How do you grip a small protein whose surface mixes long, charged side chains with aromatic rings and bare backbone? Charges and backbone groups need partners to replace the water they give up, while rings need something to rest against. That is the problem posed by this site, a stretch of helices and loops on a LysM domain-containing protein from Oscillospiraceae.

The target sequence, possibly just one domain of the protein: MSPVKVSDLAFVNAKPAETYRVHTVVHGDTLWNIAVKYLGKGNRYTEIVKLNGLKSNVIYSGMKLKIPN

The starting binder, an antibody Fv: VH: QVQLLESGGKLVKPGGSLRLSCAASGFTFSDYAMIWIRQAPGKGLEWISYINGNGGSIIYADSLMGRFTISRDNAKNSLYLQMNSLRTEDTAVYYCAREVVLINGSGNPADVIDHWGQGTLVTVSS VL: DIVMTQSPLSLPVTPGEPASISCRSSQSLLTLDGLSFLEWYLQKPGQSPQLLIYLASNRFSGVPDRFSGSGSGTDFTLKISRVEAEDAGVYYCMQDDGSTYTFGGGTKVEIK

Folding the sequences together gives this model.
């Protein structure tokens, strides 16, 4: 069994700094063209999928996507 | 017809600097991402750097350790590679290349390298 | 970092016979929708490389149908159904994960 230090509890309560912005999906958006717009390369859409925990590549208008910086 | 012509390759001493140029013609240069790739004599291909059409997104291979800088001048249809702190291991033919987006029969996009220049030889030797 | 491993290193082939080249990725290249951003390039002797295959299996415009690519994830294959003299050169696979481009070490196809 592992002891828990007071300093370990402080680290558990601290959230890491998030470095992302939010994009609201509009008509005509695809993950590819969103990635081109924000990330400069279309196949970086896979980073958007991962950051948002998406289960498919389907997106819809109004959806909020976290975009990595 | 798409043409890419690299220039500036020559013999330089270790620790020196050199700037390569790539002249583009036959297409709207600012619409396309560009890539530098090198090939040491008798060896395989190694990617160096990427720059998108407007210059807003730039990526380097980690192995360069900040020694190389890619840039473009869209008004002159030119791509550049500034190489500093050159080492003997940088001896290679340097290619500029154009990246395009293709869409396959199922509607899936992909980036590909559809044109390569003839290359320019950089030799780093005492 | 992703490592791309090709085999064989050298492949002597009799004209008219098939050839098969393997490319293996150290990490899966499979996207959520079943695609792999895996390309094949040919560098003929004394020439710059040229694109053959993209998305693992799609022939680039003007590439003869004797070339076919297959595989997904970690294991990829380029096949030439009937090798011709003009097919001699070094074949490279390449992955593009959006952050890096990684070429395989190359497979030299020699016509006997």

Binder residues carry HC for heavy chain or LC for light chain, and are numbered sequentially along each chain. Residues without a prefix belong to the target. Every structure here, and every rise, fall or tie in affinity, is a computational estimate rather than a measurement.

In the starting model, K41 sits in a target loop, surrounded by HC E99, HC D111, LC D96, HC Y50 and LC Y101. CDR-H3 leans on the helical W32, while CDR-L1 reaches across T46, V49, K55 and N57. Each step mutates the template, meaning the best design so far, and is judged against it.

## Step 1: HC I59→L and LC G98→L

For the variant with HC I59→L and LC G98→L, predicted binding affinity declines. HC I59, in CDR-H2, only grazes K41, whereas the leucine rests against R44. In CDR-L3, LC G98 skims K41, N43 and R44, and its replacement brushes T46 and E47 instead.

HC N52 and HC D111 pick up contacts along the G40–G42 stretch, and LC D33 stops packing against N57. These shifts offer no clear explanation, and neither mutation can be blamed alone. The starting design remains the template.

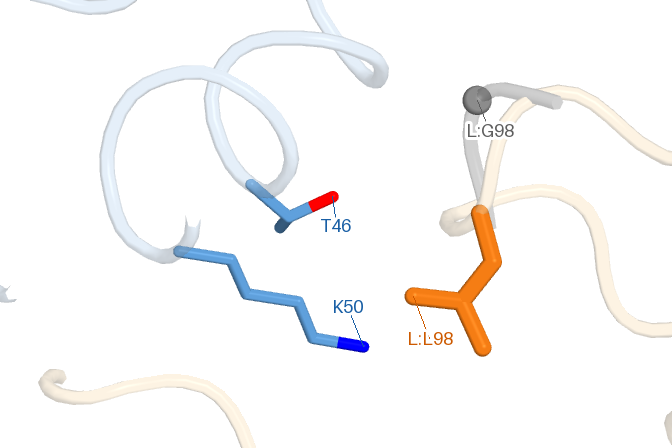
LC G98→L near T46 and K50, with the old binder overlaid on the new pose, the old residue in gray, the new one in orange and target residues in blue. Here and below, any dashes link polar atoms that lie close in one sampled model; the text counts only contacts that most of the models share.

## Step 2: LC D33→L

Predicted affinity for the LC D33→L variant goes down sharply. The CDR-L1 aspartate lies against N57, in a target loop, and hydrogen bonds to it. With leucine there, the binder has no reliable pose. Leucine is similar in size but its side chain cannot hydrogen bond, which suggests that N57 needs a polar partner. The mutation is dropped.

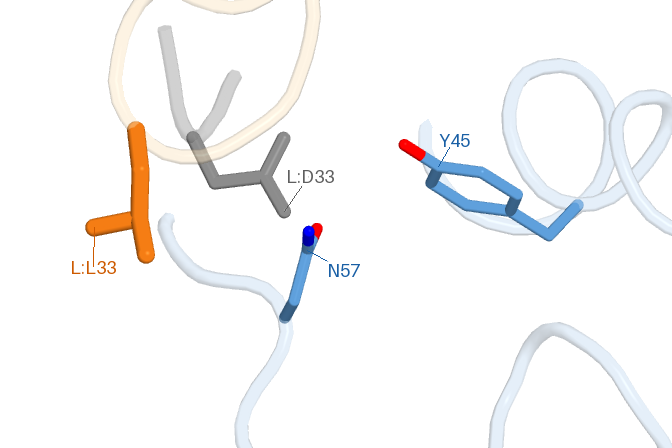
LC D33→L beside Y45 and N57, with the variant overlaid on the template's pose.

## Step 3: HC P109→A

Once HC P109→A is introduced, the binder is predicted to become much weaker. The proline, in CDR-H3, packs against W32, and the alanine variant cannot be placed with confidence. Proline rings stack well on tryptophan and also stiffen a loop, so alanine may cost both surface and shape. We keep the proline.

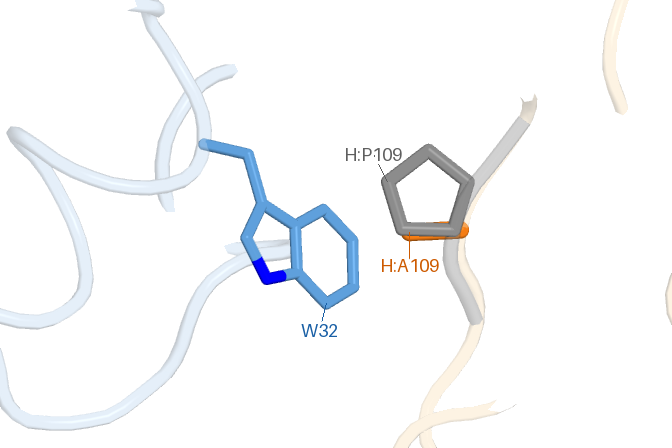
HC P109→A next to W32, with the variant overlaid on the template's pose.

## Step 4: HC D111→Y

For the HC D111→Y variant, computed affinity declines steeply. This CDR-H3 aspartate does double duty, lying against W32 while forming a salt bridge with K41. Tyrosine removes the charge and adds a large ring between those residues, and the model no longer settles on a binding mode. Lost charge, crowding or both could be responsible. The template is unchanged.

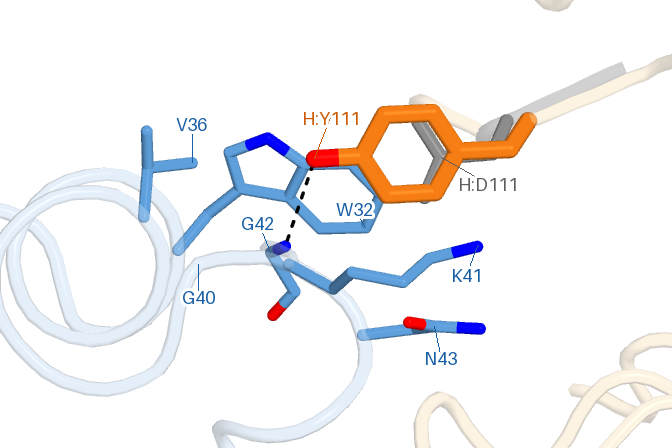
HC D111→Y among W32, K41, G42 and N43.

## Step 5: LC Y101→T

Predicted affinity for the LC Y101→T variant goes down. The CDR-L3 tyrosine hydrogen bonds to K41, while threonine makes no lasting contact and the binder shifts on the target. Both side chains carry a hydroxyl, but threonine holds it close to the backbone, probably too far from the lysine. Tyrosine stays.

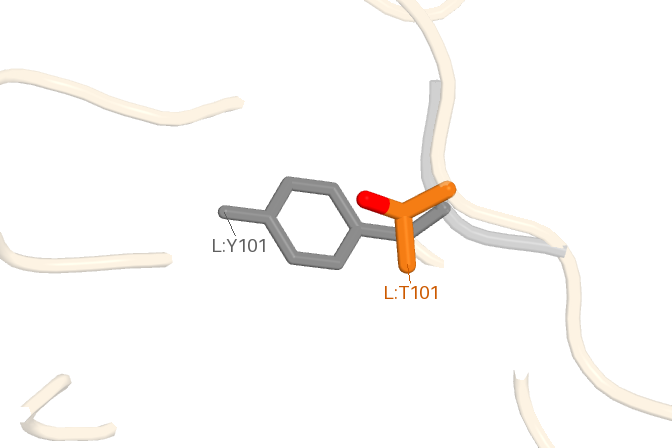
LC Y101→T, with the old binder overlaid on the new pose and no target residue near enough to show.

## Step 6: HC Y50→Q and LC T31→Y

With HC Y50→Q and LC T31→Y introduced, the binder is expected to be far weaker. HC Y50, in CDR-H2, hydrogen bonds to the backbone of G40 and lines K41. LC T31, in CDR-L1, rests on the helical T46.

The variant has no dependable pose. Glutamine lacks a flat ring to lay along the lysine, and tyrosine may be too large beside T46, but the pair does not separate these possibilities. Neither mutation is kept.

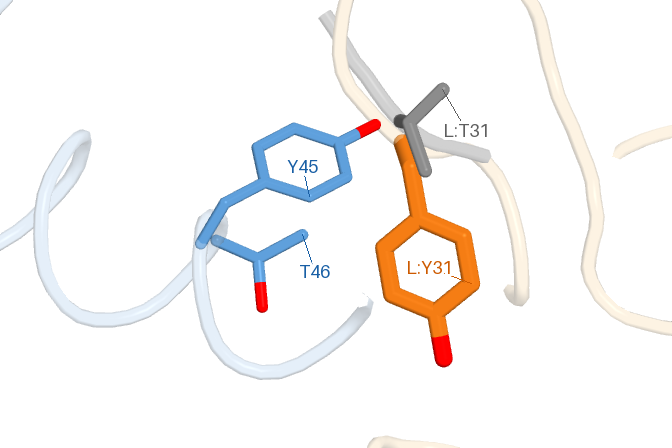
LC T31→Y near Y45 and T46, with the variant overlaid on the template's pose.

## Step 7: LC D96→N

For the LC D96→N variant, predicted affinity holds roughly steady. The CDR-L3 aspartate forms a salt bridge with K41 and hydrogen bonds to N43 through both side chain and backbone. Asparagine keeps the backbone bond and offers K41 a neutral hydrogen bond.

Meanwhile, HC D111 gains hydrogen bonds with G42 and N43. The charge at LC 96 looks dispensable, perhaps because K41 still has HC E99 and HC D111. A tie leaves the template as it is.

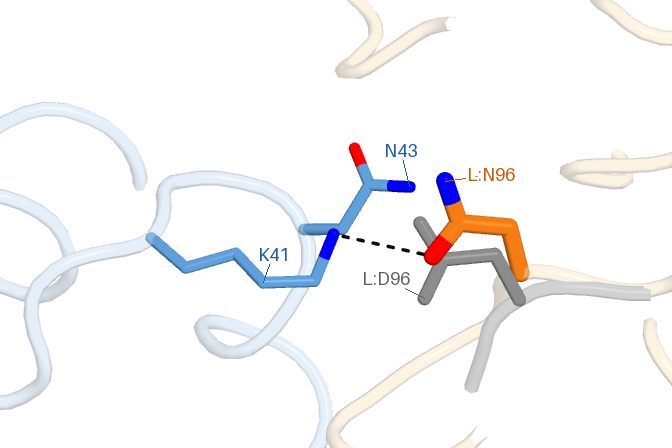
LC D96→N beside K41 and N43, with the old binder overlaid on the new pose.

## Step 8: LC G98→K and LC Y101→K

Predicted affinity for the variant with LC G98→K and LC Y101→K falls a long way. In the template, the glycine passes close to K41, N43 and R44, and the tyrosine bonds to K41. With lysines at both positions, no convincing pose emerges. Repulsion from K41 and R44 is plausible, though the tyrosine's hydrogen bond and the glycine's flexibility also disappear. Both mutations are discarded.

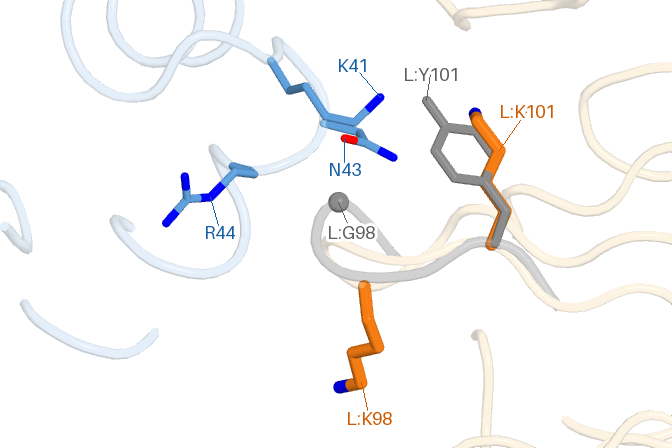
LC G98→K and LC Y101→K near K41, N43 and R44, with the variant overlaid on the template's pose.

## Step 9: HC A110→V

Once HC A110→V is introduced, the modelled binder becomes much weaker. The alanine has only a glancing contact with W32, yet the valine variant's placement is uncertain. So slight a contact does not explain the loss. A branched side chain might disturb the neighboring HC P109 and HC D111, which both meet W32. Alanine is retained.

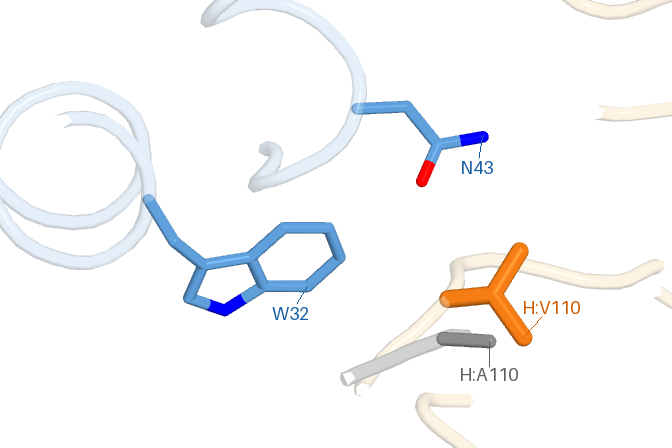
HC A110→V near W32 and N43.

## Step 10: LC T31→I

For the LC T31→I variant, predicted binding affinity improves. Isoleucine packs against T46, just as threonine does. Next door, LC L32 now lies against N57, while LC D33 gives up its packing there but keeps its hydrogen bond.

Isoleucine preserves threonine's branched shape and replaces a hydroxyl that has no target partner with hydrocarbon, which may suit the methyl group of T46. This variant becomes the template.

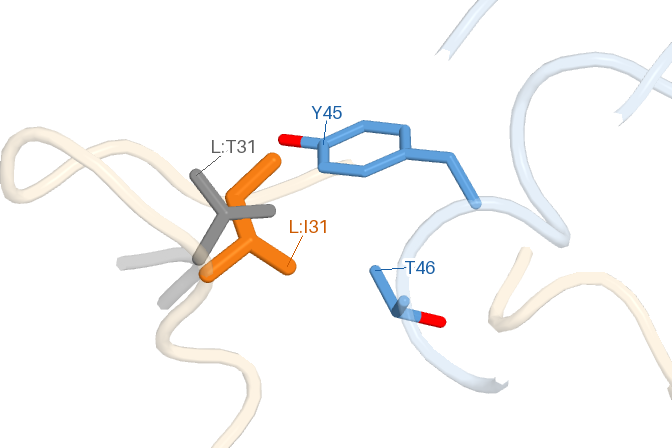
LC T31→I beside Y45 and T46.

## Step 11: LC G98→R

Predicted affinity for the LC G98→R variant goes down heavily. Where glycine skirts K41, N43 and R44, arginine finds no stable contact, although LC S99 comes to rest on R44.

Positive charge is an awkward match for this patch. However, the variant with neutral leucine here also loses ground in step 1, alongside another mutation, so CDR-L3 may simply need glycine's small size or backbone freedom. Glycine stays.

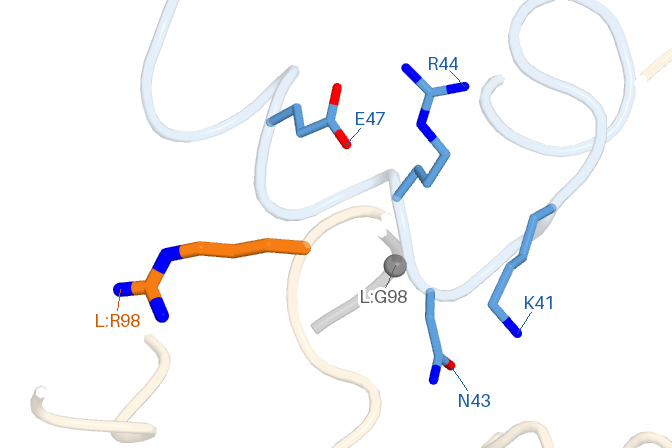
LC G98→R near K41, N43, R44 and E47.

## Step 12: HC D111→S and LC L32→F

Once HC D111→S and LC L32→F are introduced, the binder is predicted to weaken. Serine still touches W32 but loses the salt bridge to K41. In CDR-L1, phenylalanine keeps the leucine's contacts with V49, S56 and N57 and extends to Y45 and K55. HC I59 also settles against K41, and LC I31 against Y45.

The extra packing does not make this a better design. The missing salt bridge is a reasonable suspect, consistent with step 4, but the phenylalanine is never tested alone. Neither mutation goes forward.

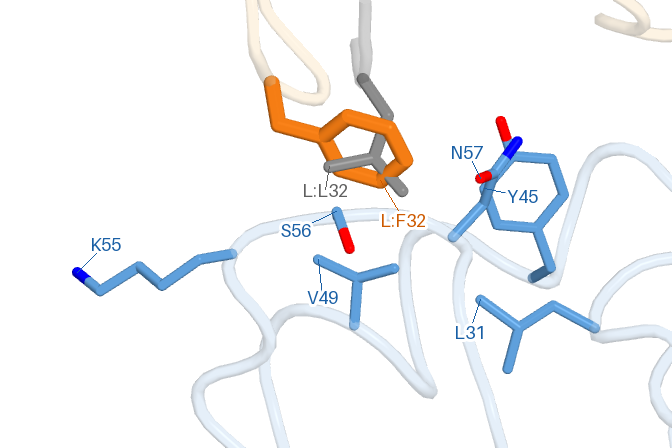
LC L32→F among Y45, V49, K55, S56 and N57.

## Step 13: LC D96→G

For the LC D96→G variant, computed affinity improves. Glycine gives up the salt bridge to K41 and the side-chain hydrogen bond to N43, keeping only the backbone bond to N43. LC F37 also loses touch with W32.

The gains come further along CDR-L3. LC D97 now hydrogen bonds to T46 and forms a salt bridge with K50, and LC S99 packs against R44. Since neutral asparagine only ties in step 7, removing the charge is unlikely to be the whole story. More likely, glycine lets the loop settle against the helix. This is the new template.

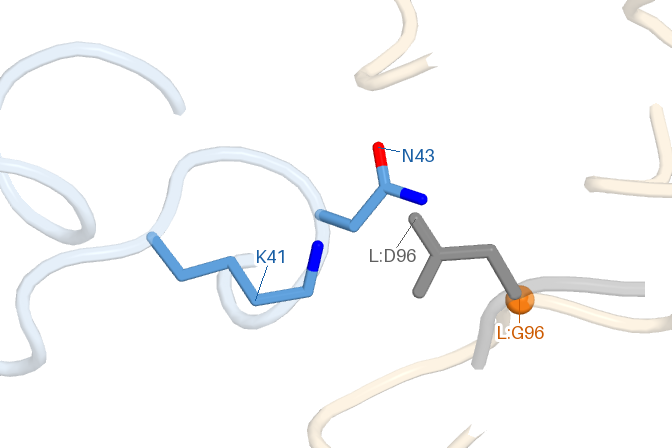
LC D96→G beside K41 and N43.

## Step 14: LC S36→N

Predicted affinity for the LC S36→N variant drops sharply. Neither serine nor asparagine at this CDR-L1 position makes a persistent contact with the target, so the contacts leave the result unexplained. An effect on the loop's own shape is possible. We keep the serine.

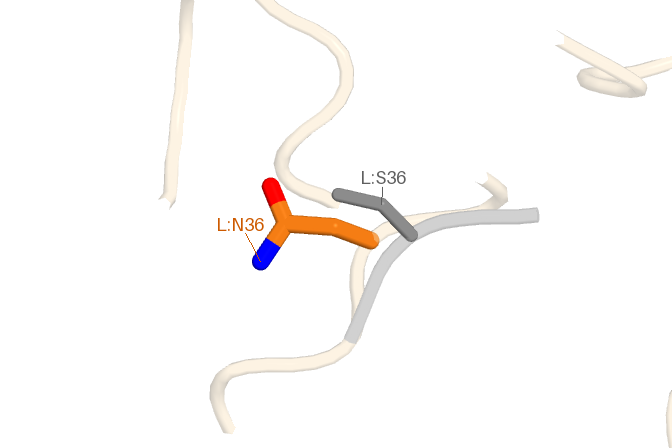
LC S36→N, with no target residue close enough to appear.

## Step 15: HC V101→Y

With HC V101→Y in place, the binder is expected to be much weaker. Both valine and tyrosine pack against W32 from CDR-H3, and the variant adds contacts from LC F37 to W32 and from HC I59 to K41.

But HC D111 loses its salt bridge to K41, along with hydrogen bonds it makes in the template to G42 and N43. The larger ring seems to push this polar network out of register. Valine remains.

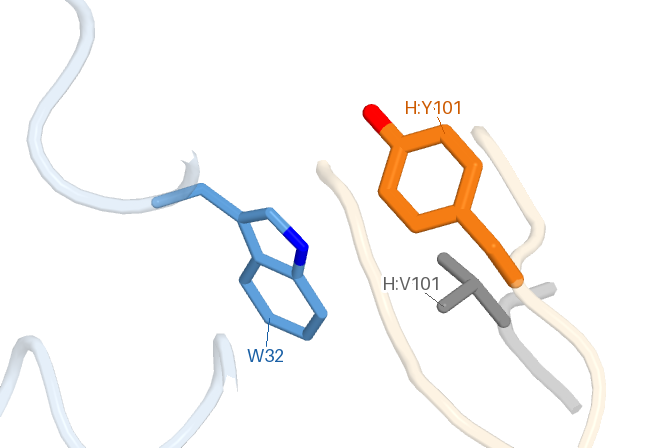
HC V101→Y against W32.

## Step 16: HC I59→L and HC I103→T

For the variant with HC I59→L and HC I103→T, predicted affinity improves. Leucine, like isoleucine, only brushes K41 and R44, and HC 103 in CDR-H3 has no consistent target contact before or after.

New hydrogen bonds appear elsewhere, from HC N52 to the backbone of G40 and from LC S99 to E47. The benefit therefore looks indirect, and cannot be assigned to either mutation. HC I59→L is also part of the losing pair in step 1, with a different partner and template. Here, both mutations are carried forward.

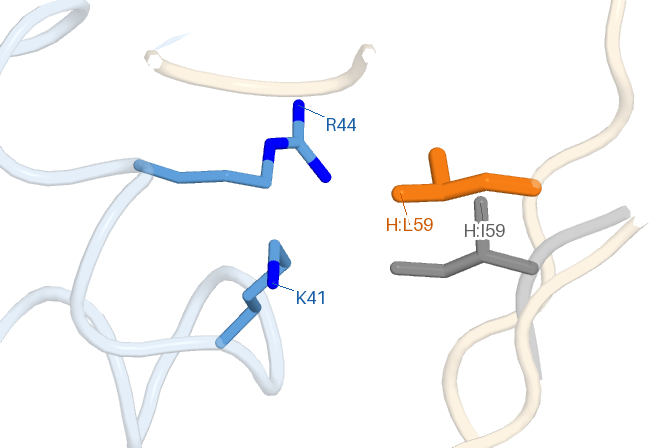
HC I59→L near K41 and R44.

## Step 17: HC L59→F

Predicted affinity for the HC L59→F variant goes down. Phenylalanine packs properly against K41 and R44, which leucine merely grazes. In exchange, HC N52 and HC S57 lose their hydrogen bonds to the backbone of G40 and L39, and LC D97 loses its salt bridge to K50. The ring may act as a wedge, holding the surfaces slightly apart. The template keeps leucine.

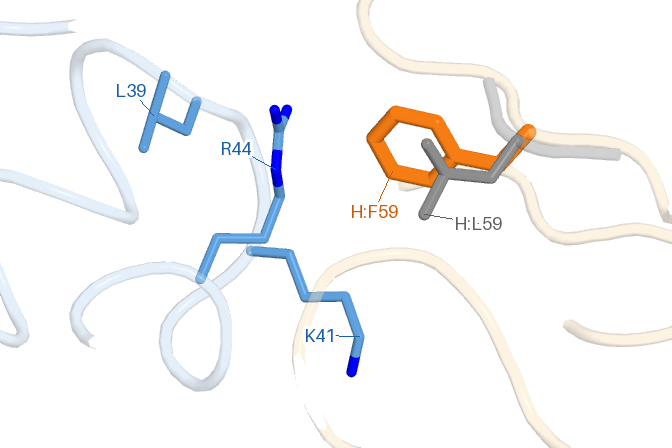
HC L59→F beside L39, K41 and R44.

## Step 18: HC S57→H and HC A110→V

Once HC S57→H and HC A110→V are introduced, the modelled binder becomes weaker. In CDR-H2, the serine rests on G40 and hydrogen bonds to the backbone of L39. Histidine packs against both but lacks that bond. Valine, like alanine, scarcely reaches W32 and N43.

The hydrogen bonds from HC N52 to G40 and LC S99 to E47 also vanish. Because HC A110→V fares badly alone in step 9, the histidine cannot be singled out. Neither is adopted.

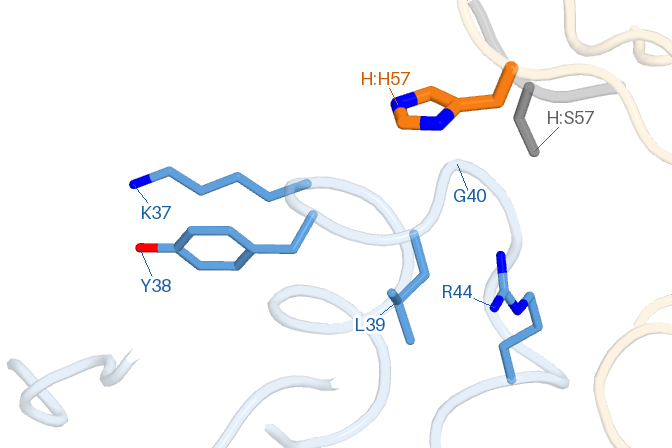
HC S57→H near Y38, L39, G40 and R44.

## The resulting design

The best design is the template from step 16, carrying LC T31→I, LC D96→G, HC I59→L and HC I103→T. It is predicted to bind far better than the starting design, with a confidently modelled interface.

Its sequence: VH: QVQLLESGGKLVKPGGSLRLSCAASGFTFSDYAMIWIRQAPGKGLEWISYINGNGGSILYADSLMGRFTISRDNAKNSLYLQMNSLRTEDTAVYYCAREVVLTNGSGNPADVIDHWGQGTLVTVSS VL: DIVMTQSPLSLPVTPGEPASISCRSSQSLLILDGLSFLEWYLQKPGQSPQLLIYLASNRFSGVPDRFSGSGSGTDFTLKISRVEAEDAGVYYCMQGDGSTYTFGGGTKVEIK

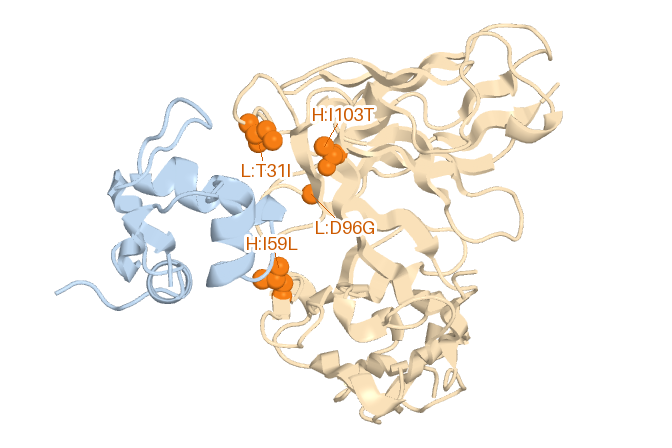
The whole final complex, with the target in pale blue, the binder in pale orange and side chains that differ from the start as orange spheres.

## What this target wants

The predictions favor an interface centered on K41, with acids at HC 99 and HC 111 and tyrosines at HC 50 and LC 101, though HC E99 itself is never varied. Nearby, HC Y50, HC N52, HC S57 and HC D111 supply hydrogen bonds to the target backbone from L39 to N43. Against W32, the favored side chains are compact and nonpolar: HC V101 and HC P109, with a small alanine at HC 110.

On the light chain, the models prefer a branched hydrophobic residue at LC 31 against T46, and a hydrogen-bonding aspartate at LC 33 for N57. LC L32 and LC F37 provide the packing around them. Glycines at LC 96 and LC 98 appear to help CDR-L3 present LC D97 to T46 and K50, and LC S99 to E47.

The predictions discourage positive charges near K41 and R44, and large rings at HC 59, HC 101 or HC 111. They also call for care at positions such as LC S36, which can matter without touching the target. Above all, they disfavor extra packing that comes at the cost of the surrounding hydrogen bonds and salt bridges.